# Side-chain choices in a nanobody against a DUF3718 protein

The starting design is a 123-residue nanobody (VHH) that the predictions cannot place reliably on its target, a DUF3718 domain-containing protein from Gammaproteobacteria. All structures and binding outcomes here are computed, and none comes from an assay.

Target sequence: MKKMLIATALLCSTSALANDAISASLCGFVAEDNRNQVRKVLADNKLNLRNIYSGVRCNNESLLQLAIRRDALDTGTFIVKQMPAKVLADANYEAWATANGFADNPLVNIIKARLGE

Starting nanobody: QVQLVESGGGVVQPGRSLRLSCAASGFTSEFYVDGWYRQAPGKQRELVASITSLTGSTNYADSVKGRFTISRDNSKNTMYLQMNSLKPEDTAVYYCAREIIVDRNTDEPYDYWGQGTQVTVSS

Numbering runs sequentially along each chain, not by an antibody scheme. Each trial alters the current lead, the best nanobody so far.

## The CDR2 and CDR3 loops

What do T to H at position 55 and Y to L at position 110 do to binding? Together they are predicted to impair it. The first lies in CDR2 and the second in CDR3, but neither version has a dependable placement, so contacts cannot explain the loss.

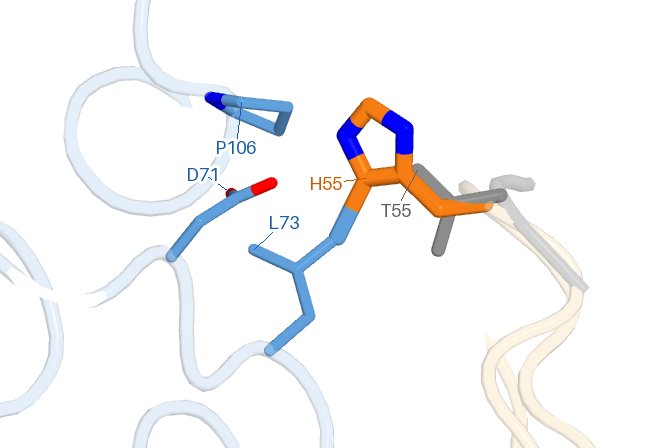
T to H at position 55 near target D71, L73 and P106, with the old binder laid onto the new pose (old side chain gray, new orange, target blue). Here and below, any dashes link polar atoms that lie close in one sampled model; the text counts only contacts that most of the models share.

Would V to L at position 102 bind less well than the current lead? Yes, it is predicted to. Leucine lengthens this CDR3 side chain by one carbon, but the binding mode stays uncertain and the cause is unclear.

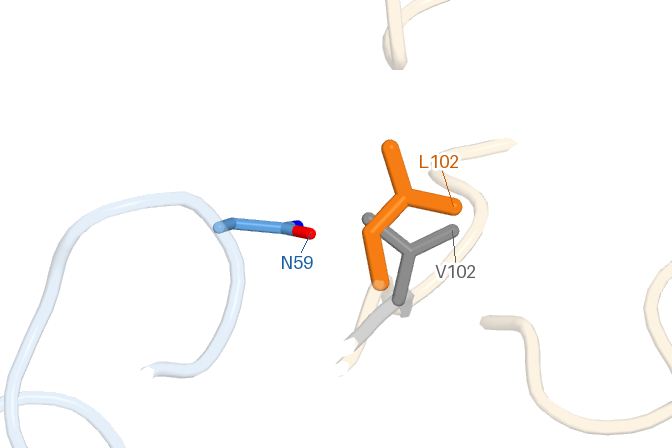
V to L at position 102, with target N59.

Is the version with E to D at position 99 a better binder? No, it is modelled as a poorer one. This CDR3 replacement keeps the charge and shortens its reach, though there is no reliable structure to interpret. The starting design remains the current lead.

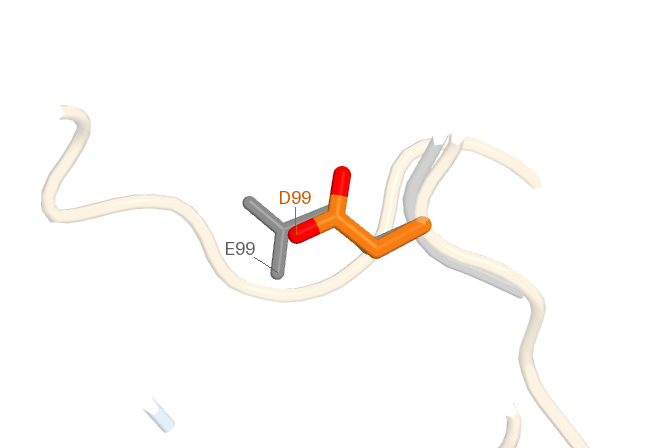
E to D at position 99, with the old binder laid onto the new pose and no target residue close enough to draw.

Does D to G at position 103 lose affinity? No, predicted affinity rises greatly. The nanobody now settles into a defined position, with G103 of CDR3 just grazing target D20, S23, A24, C27 and R57. Glycine may relieve crowding, remove repulsion from target D20, or allow a backbone turn that other residues resist. The replacement is carried forward.

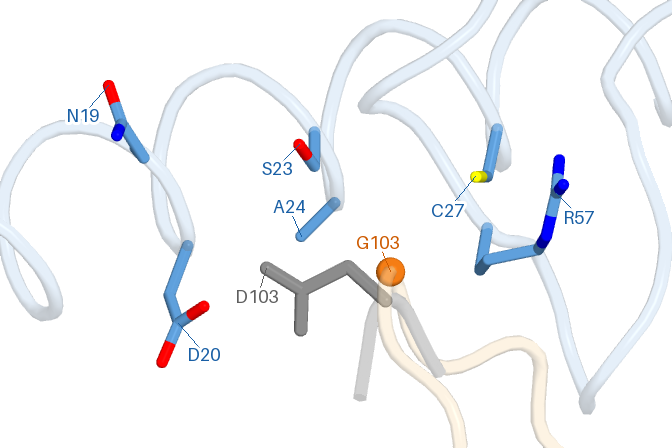
D to G at position 103, with target D20, S23, A24, C27 and R57.

Do T to A at position 52 and S to R at position 57 compromise binding? No, they are predicted to strengthen it. In CDR2, T52 packs against and hydrogen-bonds to target E32, which alanine only brushes. Binder S57 has no lasting contact, whereas arginine reaches target D33 and hydrogen-bonds to the backbone of target R70 and D71. A long, positive side chain plausibly suits this acidic patch, but neither replacement is tested alone. Both are kept.

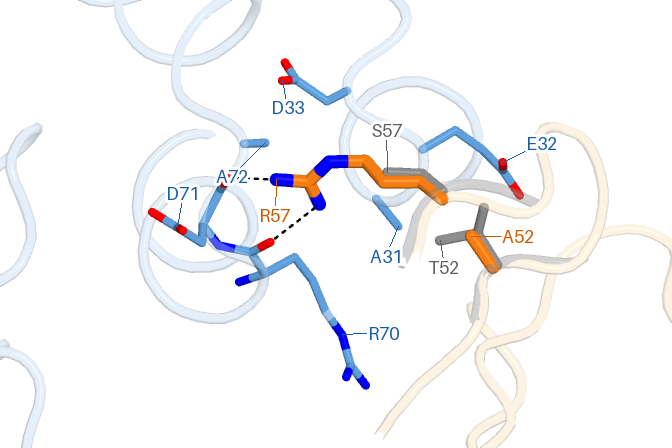
T to A at position 52 and S to R at position 57, with target E32, D33, R70 and D71.

## CDR3 along target N59

Would choosing I to H at position 100 give a better binder? No, a worse one is predicted. Both residues hydrogen-bond to target N59 through their backbone, and binder R57 even gains a salt bridge to target D33. The contacts do not explain the loss.

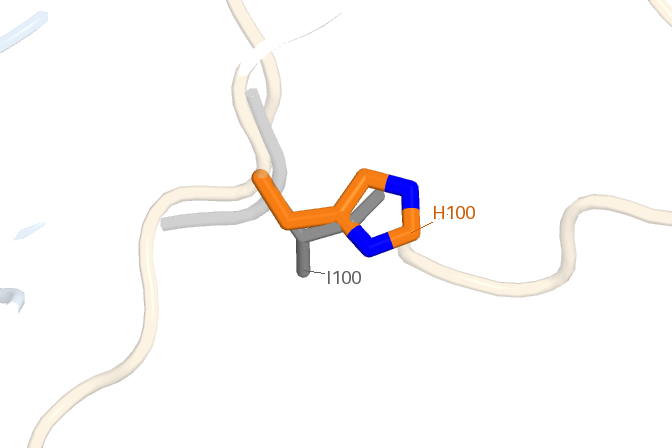
I to H at position 100, with no target residue close enough to draw.

How does E to Y at position 99 affect binding? It impairs predicted binding. Tyrosine keeps a hydrogen bond to target N59 and rests against target R69 and R70, but gives up the salt bridge to R70. Elsewhere, binder L54 gains contact with target G28, while binder F31 loses target F29 and binder S53 loses its hydrogen bonds to target E32. The arginines probably favor an acid, and the earlier aspartate result hints that length matters too.

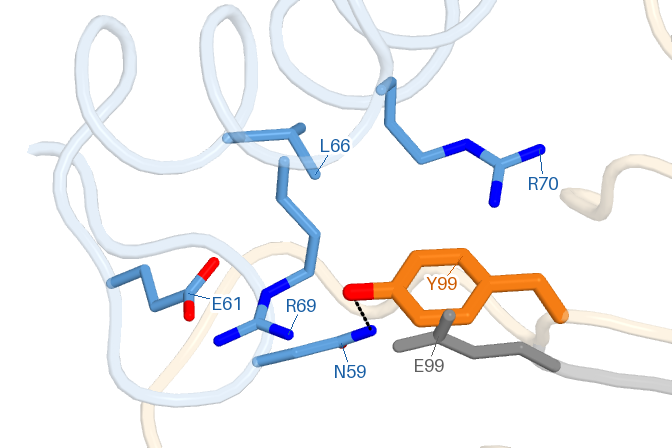
E to Y at position 99, with target N59, R69 and R70.

Would V to M at position 102 bind less well than the current lead? Yes, far less well in the prediction. V102 lies against target N59 and hydrogen-bonds to it through the backbone, while the methionine variant has no reliable placement. Since leucine also fares worse, a compact, beta-branched residue may best support this backbone pairing.

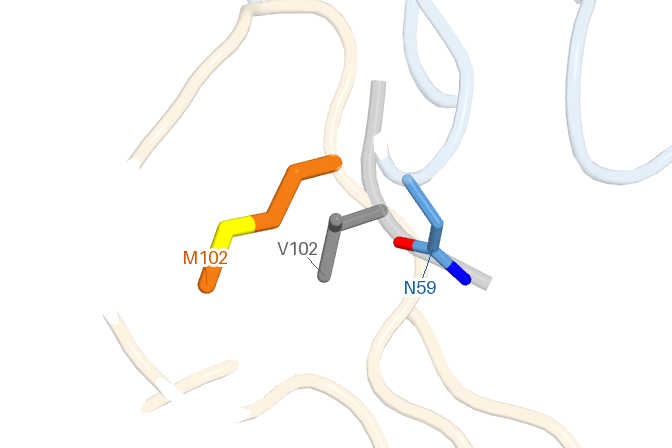
V to M at position 102, with target N59.

## The target helix and its neighboring loops

Is the version with F to V at position 31 and R to F at position 57 the better binder? No, it is computed to be far poorer. In the current lead, F31 of CDR1 covers target helix residues A24, S25, G28 and F29, while binder R57 bonds to the target backbone. The variant shrinks one side chain, strips the other of charge and hydrogen-bond donors, and cannot be placed with confidence. Either replacement could be responsible.

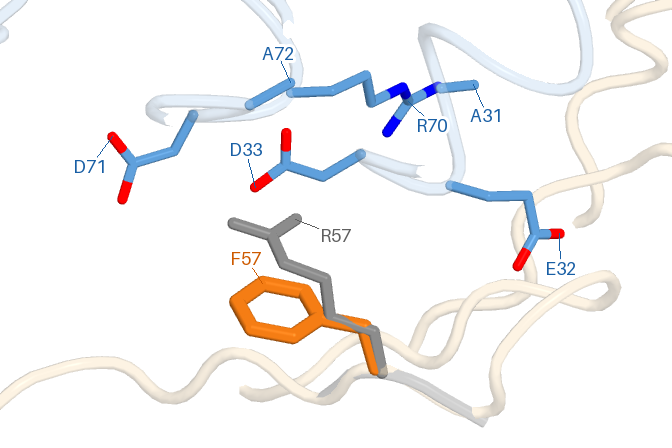
R to F at position 57, laid onto the earlier design's pose, with target D33, R70 and D71.

Does G to N at position 103 lose affinity? Yes, the predicted loss is large. Glycine's light contact with the target helix and target R57 gives way to an uncertain binding mode. Neutral asparagine fares badly, as aspartate does, so space or backbone shape seems a likelier constraint than charge alone.

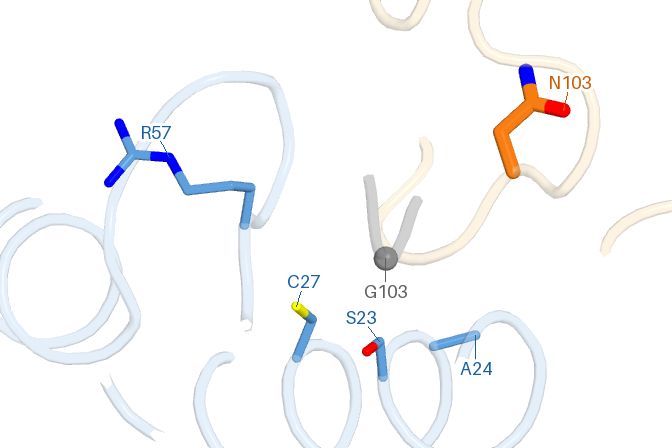
G to N at position 103, laid onto the earlier design's pose, with target S23, A24, C27 and R57.

Does F to S at position 31 compromise binding? Yes, modelled binding weakens. Serine only skims target G28, where phenylalanine spreads across the helix face. Small helix residues probably leave room that a broad ring fills well. Binder E99 gains a salt bridge to target R69, and binder R104 a backbone hydrogen bond to target N59, but these evidently do not compensate.

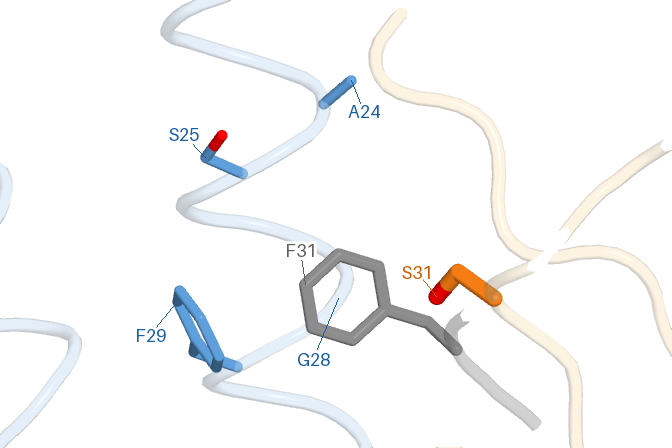
F to S at position 31, with target A24, S25, G28 and F29.

Would combining I to Y at position 100 with R to S at position 104 give a better binder? No, a far worse one is expected. Both CDR3 positions keep their backbone hydrogen bonds, to target N59 and R57 respectively. These contacts leave the drop unexplained, and neither replacement can be singled out.

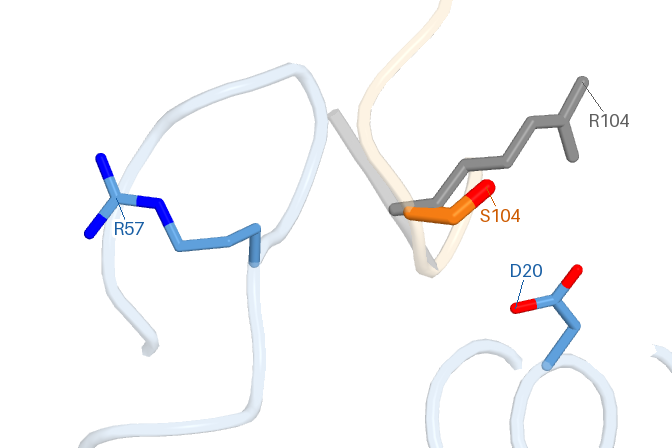
R to S at position 104, with target D20 and R57.

What do V to A at position 33 and I to S at position 101 do to binding? They are predicted to impair it severely. V33 of CDR1 leans on target R70, and I101 of CDR3 sits against target C27 and A31. With both trimmed, the nanobody has no settled position. Lost nonpolar packing is a plausible cause, though each replacement's share is unknown.

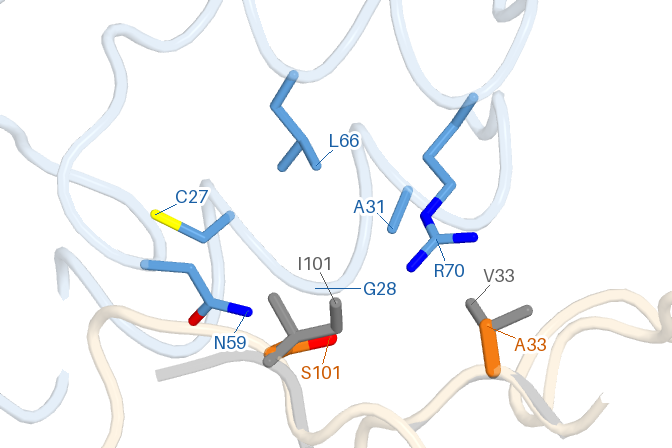
V to A at position 33 and I to S at position 101, laid onto the earlier design's pose, with target C27, A31 and R70.

Would I to N at position 101 bind less well than the current lead? Yes, predicted binding is far weaker. The variant has no dependable placement. Asparagine is close to isoleucine in size, so its polar amide probably suits the nonpolar patch at target C27 and A31 poorly.

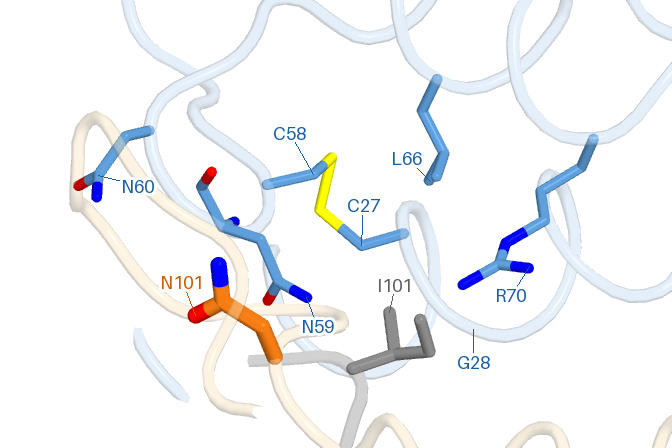
I to N at position 101, laid onto the earlier design's pose, with target C27, G28, N59 and L66.

Is the version with I to W at position 101 a better binder? No, it is modelled as far poorer. Isoleucine's fit against target C27 and A31 again gives way to an uncertain placement. Tryptophan is hydrophobic but much bulkier, which suggests that this site selects for size as well as polarity.

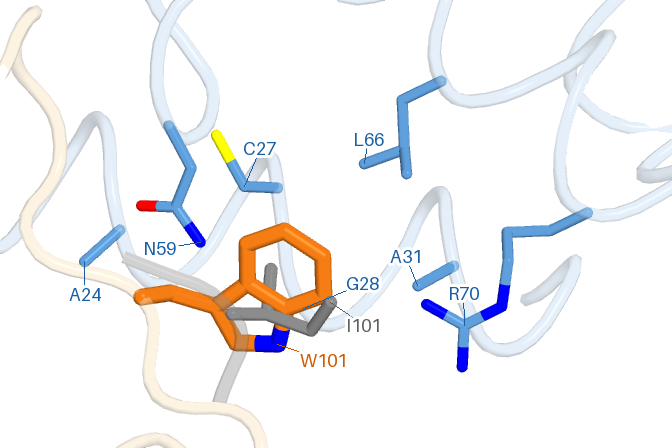
I to W at position 101, with target C27, A31, L66 and R70.

## CDR2 around target E32

Does T to S at position 55 lose affinity? No, it gains predicted affinity and is kept. Serine preserves the backbone and side-chain hydrogen bonds to target E32 while shedding threonine's packing against it, so dropping the methyl group may let the loop sit more easily. Binder E99 also gains a salt bridge to target R69, and binder R104 a backbone hydrogen bond to target N59. Both also appear in the weaker variant with serine at position 31, so they do not guarantee improvement.

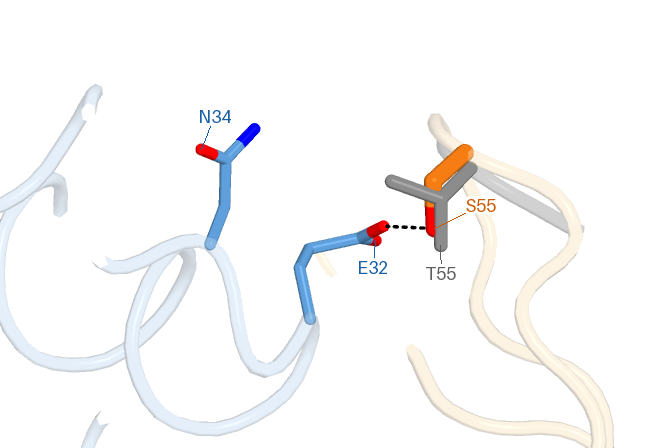
T to S at position 55, with target E32 and N34.

## The whole interface

The best design of the series carries A52, S55, R57 and G103. It has a confidently modelled interface and is predicted to bind far better than the start.

Its sequence: QVQLVESGGGVVQPGRSLRLSCAASGFTSEFYVDGWYRQAPGKQRELVASIASLSGRTNYADSVKGRFTISRDNSKNTMYLQMNSLKPEDTAVYYCAREIIVGRNTDEPYDYWGQGTQVTVSS

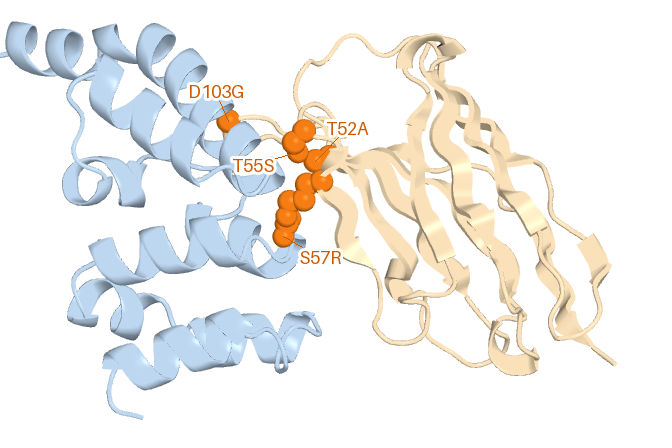
The whole final complex, with the target pale blue, the binder pale orange and the side chains that differ from the start as orange spheres.

The predictions favor a CDR3 whose backbone runs along target R57, N59 and N60, with compact valine at position 102 and glycine at 103. Against the target helix, they favor an aromatic ring at binder position 31 and a medium-sized aliphatic side chain at 101. The charged patches call for complementary partners: binder E99 for target R69 and R70, binder R57 for target D33, and the backbone and small hydroxyl side chains of binder positions 53 to 55 for target E32.

The predictions disfavor aspartate or asparagine at binder position 103, longer side chains at 102, polar or oversized ones at 101, a small polar one at 31, and shortening or neutralizing the acid at 99. They also favor keeping binder I100, even though its modelled contact runs only through the backbone.